Researcher: The target is a 3',5'-cyclic-nucleotide phosphodiesterase from Pseudomonadota: MKRLFTAMASAALFAAAGSAMAQEEYNTVPAGDAQYRQCLTRVNNLYTGGDERSPIRGQNKAQAYCTCLWNETPEDFKGNLSKFADSERGKKLDRICTKYSAWD

The starting nanobody, numbered sequentially along its chain, is: QLQLVESGGGLVQPGGSLRLSCEASGSTAIILLMAWYRQAPGKQRELVAWITYGGKTKYADSVKGRFTISRDNAKNTVYLQMNSLRPEDTAIYYCAALTFRRGVLYLHWGKGTPVTVSS

This is the structural model for those sequences.
């Protein structure tokens, strides 16, 4: 049986404004990234409420927190992002990303 | 309301350098990301570079190795060091800032600073 519809999702791929792209990129969950996944595992093991809705559309609190840390943690840091956020160097980022995710 | 003021644009010869500055003022909201965009006559506005509060950067392929974005969080100021300038870098350069407040992301724009690269 032939498919009768063309992929009309082509309009969704069109990034109209650069501002939309920057905002969208910051909100994008880096699902395949190892540091992101390790962050999710650690925060969900240590804390409750990570599966609750965040203010960030399409993301729960754990996802928003770890996406924020992924964007904000220095690129040369290769460890667990959640452990970095617990360190003295990462305390400010912990506060920023807690606020971003509304986790508390 | 957050205000973004660009400076440092001008006329420069090919191979020359310019340093753009953009200072954000008028809000206590955390600025997550600051960016430079540019728009040449007859073209769409395009990303040049961005930098997050924590210092992570991204560059357009056309400027990698020639442009460097940096940020001073204490001054809420972003810089763009532009080296080895080419005529195709001619554009109006816009500063942008992504803020977060009460669960909402806001993208703010400056008025732009023109850069002309010509002999």
């Amino acid at each position: 049986m032939k498919r009768l519809f063309t992929a009309m999702a082509s309009a969704a791929l069109f990034a109209a404004a650069g501002s939309a792209m920057a905002q969208e990129e910051y909100n994008t969950v880096p699902a395949g990234d190892a540091q992101y996944r390790q962050c999710l595992t650690r925060v969900n093991n240590l804390y409750t409420g990570g599966d609750e809705r965040s203010p960030i559309r399409g993301q729960n609190k754990a996802q928003a927190y770890c996406t924020c840390l992924w964007n904000e943690t220095p690129e040369d840091f290769k460890g667990n992002l959640s452990k970095f956020a617990d360190s003295e160097r990462g305390k400010k980022l912990d506060r920023i990303c807690t606020k971003y995710s509304a986790w508390d | 309301q957050l205000q973004l003021v660009e400076s440092g644009g001008g006329l420069v010869q090919p191979g020359g350098s310019l340093r753009l500055s953009c200072e954000a003022s008028g809000s206590t909201a955390i600025i997550l990301l600051m960016a430079w965009y540019r728009q040449a006559p007859g073209k769409q506005r395009e990303l040049v570079a961005w930098i997050t509060y924590g210092g992570k950067t991204k560059y357009a392929d056309s400027v990698k190795g020639r442009f460097t974005i940096s940020r001073d969080n204490a001054k809420n100021t972003v810089y763009l060091q532009m080296n080895s300038l080419r005529p195709e870098d001619t554009a109006i350069y816009y500063c942008a800032a992504l803020t977060f407040r009460r669960g909402v992301l806001y993208l703010h724009w400056g008025k732009g600073t023109p850069v002309t690269v010509s002999s």

Modeller: All structures and outcomes here come from computation, not experiment.

Researcher: Give me a call on F100L/L107D: keep, cut, or indifferent? Binder Phe100 rests on target Tyr100, and binder Leu107 grazes target Gln23.

Modeller: Keep; predicted binding improves, making this the running best. Leu100 contacts target Lys99 and Tyr100. Asp107 meets target Met21 and hydrogen-bonds to Gln23 and the backbone of Ala22 and Gln23. Those bonds probably help, though neither mutation is tested alone.

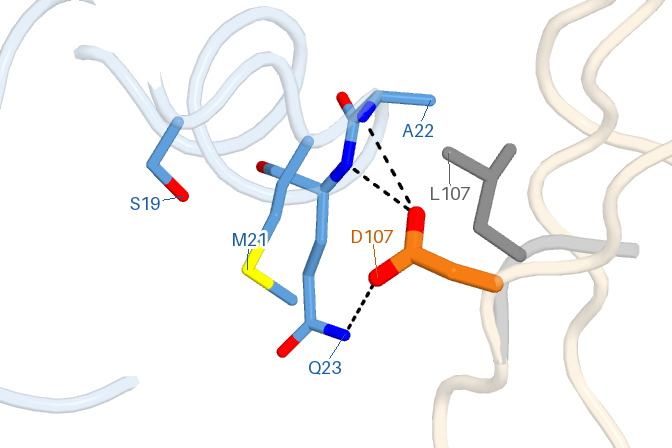
L107D beside target Met21, Ala22 and Gln23, with the old side chain gray, the new one orange and target residues blue. Only one of the repeated predictions is pictured each time, with dashes for its possible hydrogen bonds; the discussion ignores those that don't recur across predictions.

Researcher: Claim: L100F/D107V, which replaces the two residues making those contacts, binds better than the running best. Agree or disagree?

Modeller: Disagree; it's predicted to bind worse. Phe100 still reaches target Lys99 and Tyr100, while Val107 touches target Ser19 and Ala22 without hydrogen bonds. That suggests this stretch prefers a polar partner.

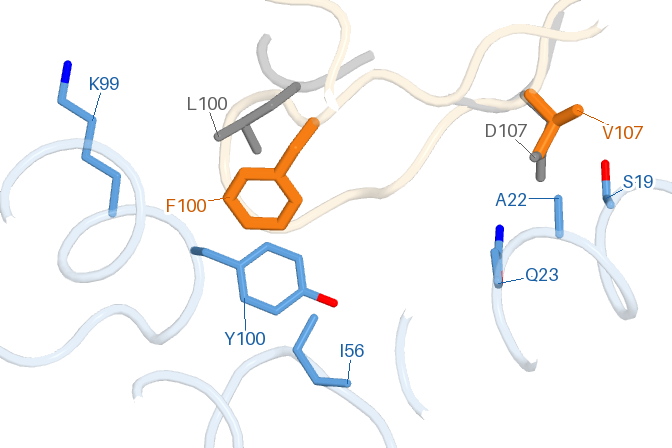
L100F/D107V near target Ser19, Ala22, Lys99 and Tyr100, with the old binder laid onto the new pose.

Researcher: What's the binding verdict on I30V/L32I? Ile30 contacts target Ile96, and Leu32 lies against target Tyr26 and Tyr100.

Modeller: Unfavorable: much weaker predicted binding. In CDR1, Val30 hardly reaches target Ile96, though Ile32 retains both tyrosines. Binder Leu98 also loses target Ala22 and Tyr26. Side-chain shape seems to matter here even when hydrophobicity is preserved.

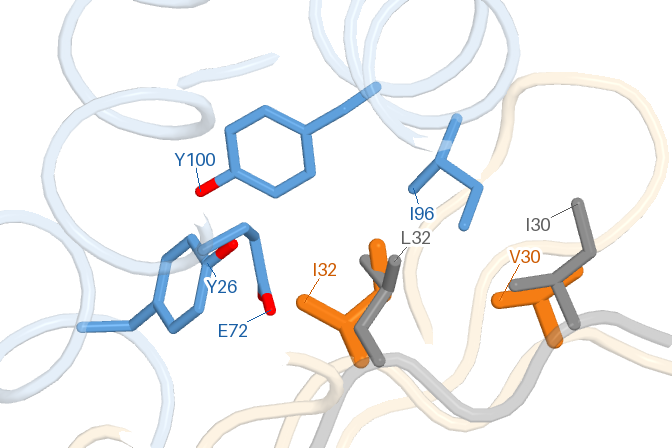
I30V/L32I with target Tyr26, Ile96 and Tyr100.

Researcher: Sort L32N/L105A into one of three bins: stronger binder, weaker binder, or no change. Leu32 contacts those tyrosines, and Leu105 contacts target Gln23 and Tyr100.

Modeller: A far weaker binder, by prediction. No reliable structure emerges, so the new contacts are unknown. Removing both leucines plausibly strips nonpolar cover from the target's aromatic rings.

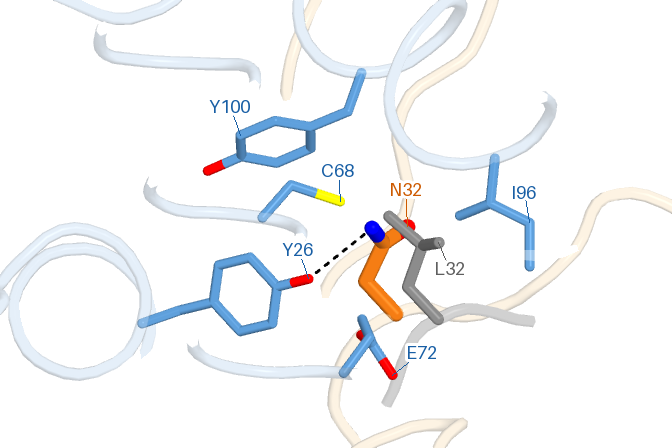
L32N with target Tyr26, Ile96 and Tyr100.

Researcher: Would Y53R/K56G, in CDR2, be a gain or a loss? Tyr53 hydrogen-bonds to target Glu72 and Lys92 and touches Ile96. Lys56 bonds to the target's Trp70 backbone and touches Asn71.

Modeller: A large predicted loss. Arg53 keeps the backbone bond to target Glu72 and the Ile96 contact but loses Lys92, perhaps through charge repulsion. Gly56, lacking a side chain, only skims the surface.

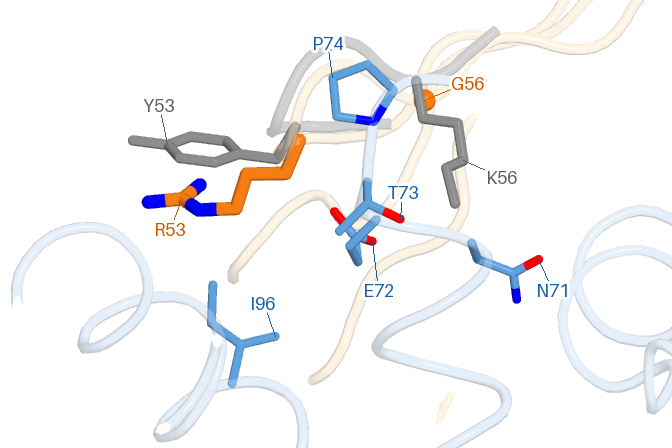
Y53R/K56G near target Asn71, Glu72 and Ile96, with the old binder laid onto the new pose.

Researcher: Any binding penalty from R101L/L105T, in CDR3? Arg101 has no consistent target contact, while Leu105 leans on target Gln23 and Tyr100.

Modeller: None; it's a predicted bonus, and the new running best. Thr105 keeps target Tyr100 and hydrogen-bonds to Gln23, and binder Trp50 gains a bond to target Glu25. Threonine's methyl and hydroxyl may suit this mixed surface. Leu101 finds no lasting partner but could contribute indirectly.

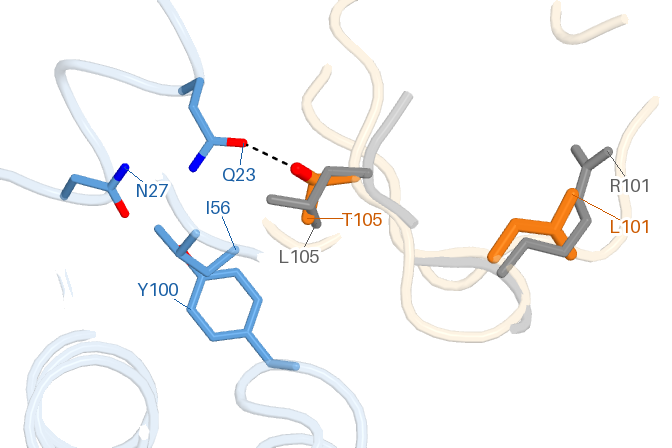
R101L/L105T with target Gln23 and Tyr100.

Researcher: Keep, cut, or indifferent on G54K/K56I? Gly54's backbone bonds to target Glu72. Lys56 bonds to the target's Trp70 backbone and contacts Glu75.

Modeller: Cut; modelled binding worsens sharply. Lys54 retains the backbone bond, but Ile56 sits against target Glu72, Thr73 and Pro74, and binder Thr52 loses target Asn71. The loop probably seats less well.

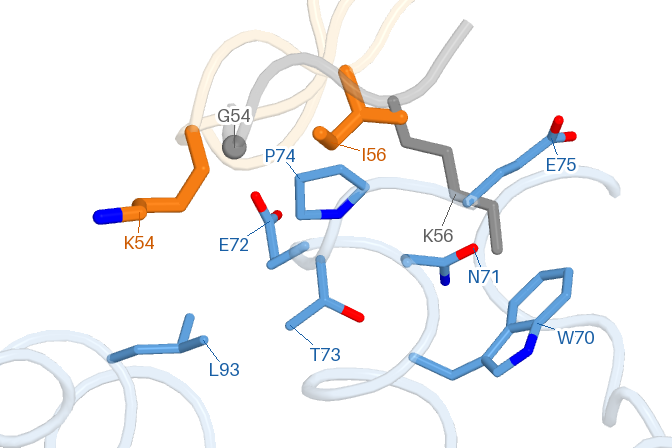
G54K/K56I with target Trp70 through Glu75.

Researcher: Claim: L98R/L100Q beats the running best. Agree or disagree? Leu98 touches target Gln23 and Tyr26, and Leu100 touches target Tyr100.

Modeller: Disagree; it's expected to bind far worse. Arg98 bonds to the target backbone at Ala22, and Gln100 at Lys99 and Tyr100. However, Arg98 misses target Tyr26, and binder Thr105 loses its hydrogen bond. The new bonds may not repay the cost of taking polar groups out of water.

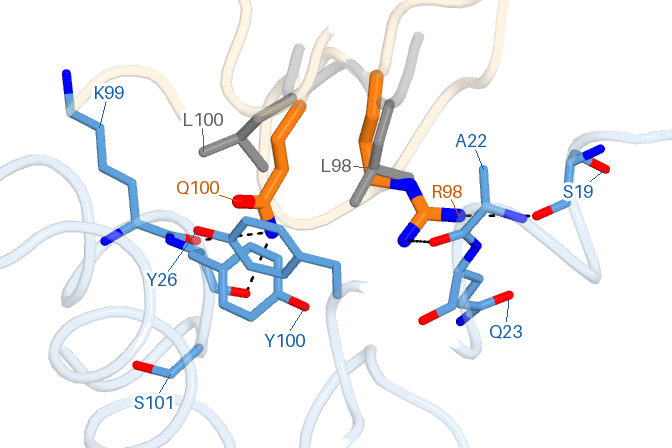
L98R/L100Q with target Ala22, Tyr26, Lys99 and Tyr100.

Researcher: What's the verdict on L33M/T52G? Leu33 sits against target Ala22 and Tyr26. Thr52 hydrogen-bonds to target Glu72 and the Asn71 backbone.

Modeller: Unfavorable: much weaker computed binding. Met33 keeps the same partners, whereas Gly52 loses both bonds. The missing threonine is the likelier cause, though this mutant doesn't isolate it.

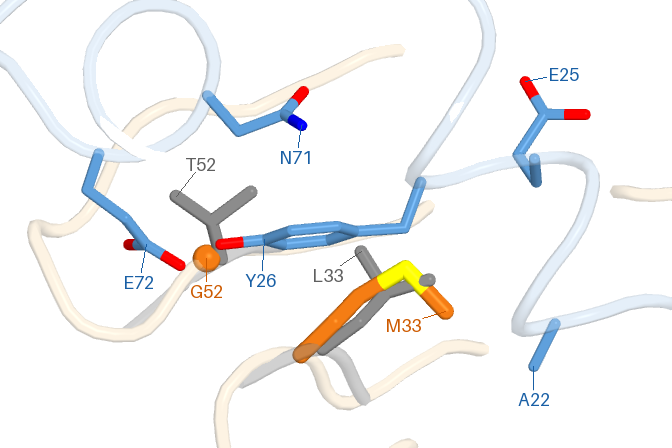
L33M/T52G with target Ala22, Tyr26, Asn71 and Glu72.

Researcher: Sort W50K/T105H: stronger, weaker, or no change. Trp50 touches and hydrogen-bonds to target Glu25. Thr105 bonds to target Gln23 and touches Tyr100.

Modeller: Much weaker, in the prediction. Lys50 forms a salt bridge with target Glu25. His105 gives up target Gln23, reaching Ile56 and bonding to the Tyr100 backbone. These contacts look reasonable and don't explain so large a drop.

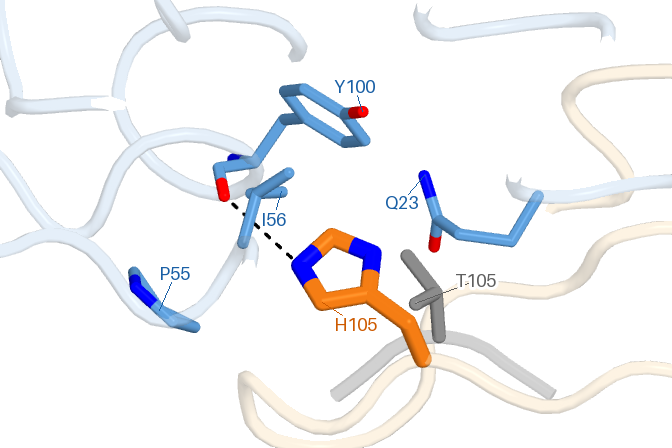
T105H with target Gln23, Ile56 and Tyr100.

Researcher: Would L33F/G54P be a gain or a loss? Leu33 contacts target Ala22 and Tyr26, and Gly54's backbone bonds to target Glu72.

Modeller: A heavy predicted loss. Phe33 keeps both partners. Pro54 touches target Glu72 and Pro74 but has no amide hydrogen to donate, and binder Tyr53 loses its bonds to target Glu72 and Lys92. Proline probably disrupts this network.

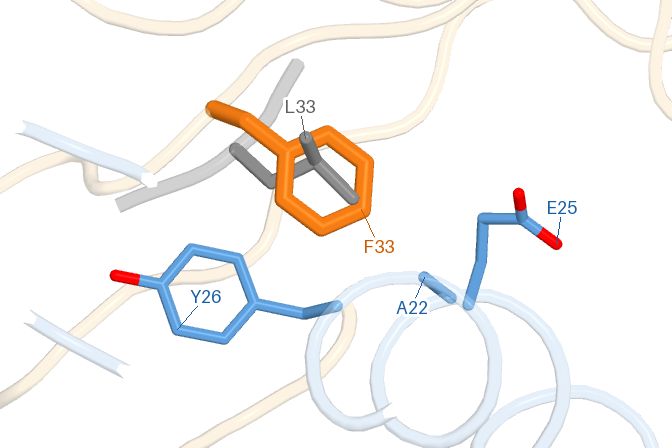
L33F with target Ala22, Glu25 and Tyr26.

Researcher: Any penalty from G54S/D107S? Gly54 makes that backbone bond, and Asp107 bonds to the target backbone at Met21, Ala22 and Gln23.

Modeller: Yes, a predicted penalty. Ser54 adds bonds to target Glu72, but Ser107 scarcely reaches target Ala22 and Gln23. Polarity alone seems insufficient: serine, like valine, cannot reproduce the carboxylate's backbone bonds.

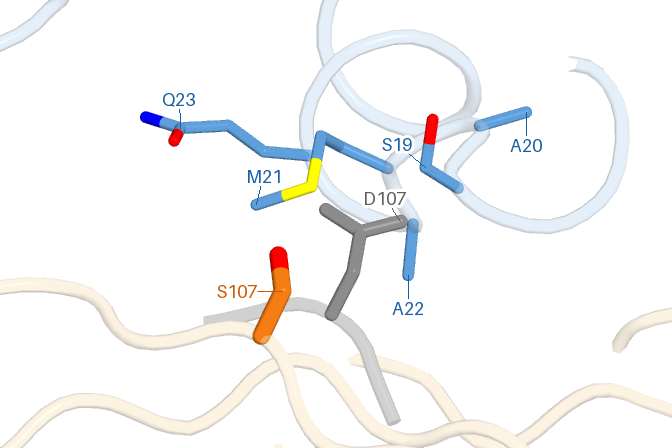
D107S with target Ser19 through Gln23.

Researcher: Give me a call on L100E/T105S: keep, cut, or indifferent? Both current residues touch target Tyr100, and Thr105 bonds to target Gln23.

Modeller: Cut; predicted binding worsens. Ser105 preserves both contacts, while Glu100 trades target Tyr100 for a salt bridge with Lys99. That charge pair may be worth less than leucine against the ring.

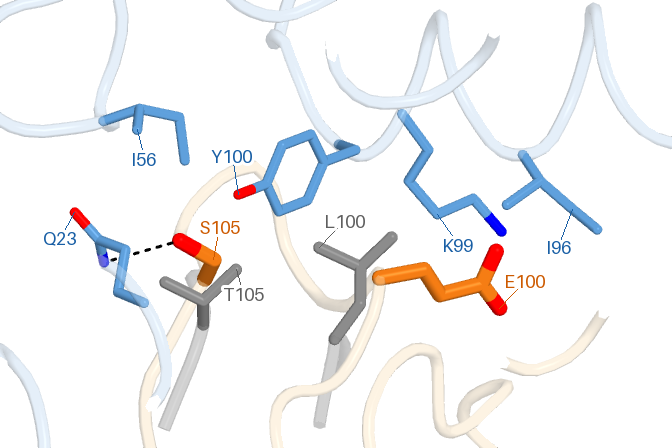
L100E/T105S with target Gln23, Lys99 and Tyr100.

Researcher: Claim: T57I/Y106E binds better than the running best. Agree or disagree? Thr57 just brushes target Glu75, and binder Tyr106 has no persistent target contact.

Modeller: Agree, it's predicted to bind better, and becomes the running best. Ile57 remains marginal and Glu106 finds no steady partner, while binder Lys56 loses its bond to target Trp70. The contacts don't account for the gain.

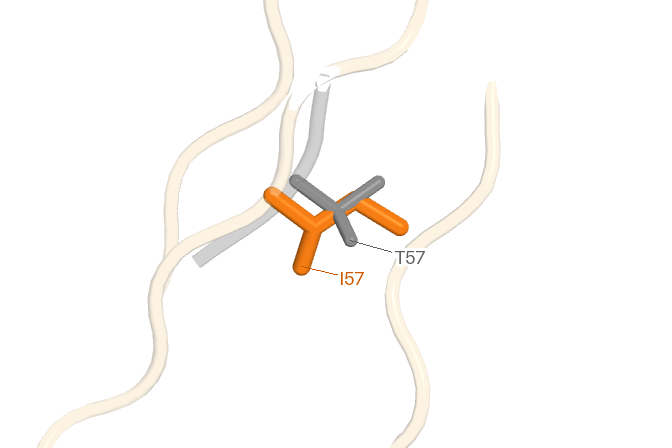
T57I, with no target residue close enough to draw.

Researcher: What's the verdict on T52R/K56Y? Thr52 bonds to target Asn71 and Glu72, and Lys56 lies along target Trp70 and Asn71.

Modeller: Unfavorable: far weaker predicted binding, with no dependable placement of the binder. Two bulkier side chains may crowd CDR2's close approach.

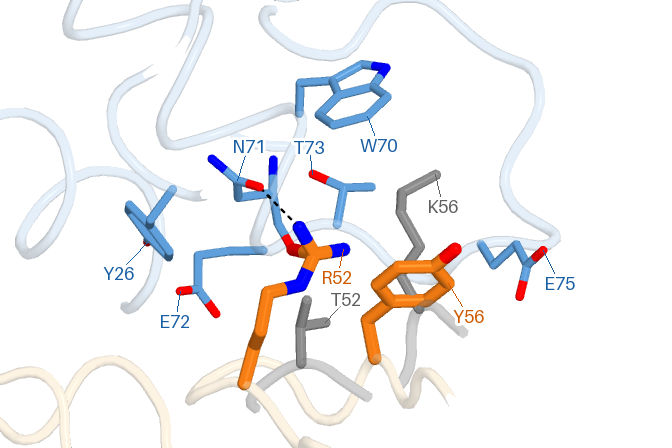
T52R/K56Y with target Trp70, Asn71 and Glu72.

Researcher: Sort K56D/L100A: stronger, weaker, or no change. Lys56 contacts target Trp70 and Asn71, and Leu100 contacts target Tyr100.

Modeller: Predicted to be far weaker, and the structure is too uncertain to read. Asp56 might be repelled by target Glu72 and Glu75, while alanine offers the tyrosine less surface.

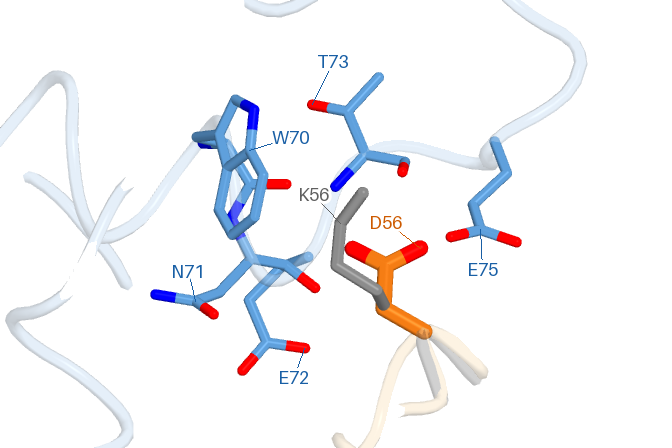
K56D near target Trp70, Asn71, Glu72 and Glu75, with the mutant laid onto the earlier design's pose.

Researcher: Which design is best overall?

Modeller: The one carrying T57I/F100L/R101L/L105T/Y106E/L107D. Its interface is confidently modelled, and it is predicted to bind far better than the start: QLQLVESGGGLVQPGGSLRLSCEASGSTAIILLMAWYRQAPGKQRELVAWITYGGKIKYADSVKGRFTISRDNAKNTVYLQMNSLRPEDTAIYYCAALTLLRGVTEDHWGKGTPVTVSS

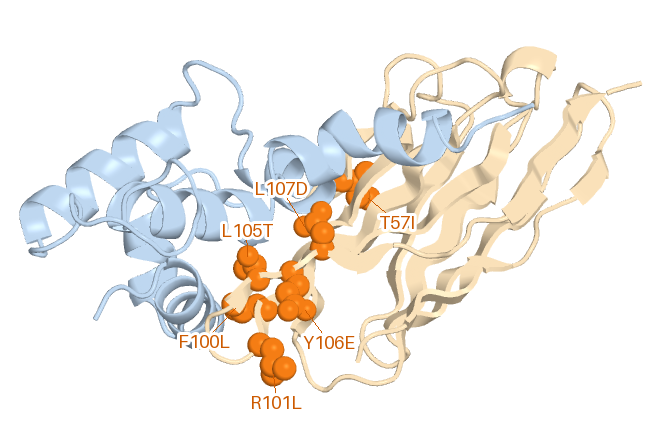
The final complex, with the target pale blue, the binder pale orange and side chains that differ from the start as orange spheres.

Researcher: What does this target want from a binder?

Modeller: The mutations come in pairs, so individual preferences are inferences. The predictions favor aliphatic side chains against target Tyr26, Ile96 and Tyr100, supplied by binder Ile30 and leucines 32, 33, 98 and 100. Along target Met21 to Gln23, they favor binder Asp107 bonding to the backbone, with a small hydroxyl-bearing residue, Thr105, reaching Gln23.

Against target Trp70 to Glu72, they favor keeping the binder's CDR2 contacts: the Thr52 hydroxyl, the backbone bonds of Tyr53 and Gly54, and the long Lys56 side chain. Binder Trp50 and Lys58 engage target Glu25.

They disfavor shrinking the aliphatic contacts or making them polar, removing the carboxylate at binder position 107, putting proline at 54, and replacing Thr52 or Lys56. An added hydrogen bond or salt bridge is no assurance of better predicted binding when existing contacts are given up for it.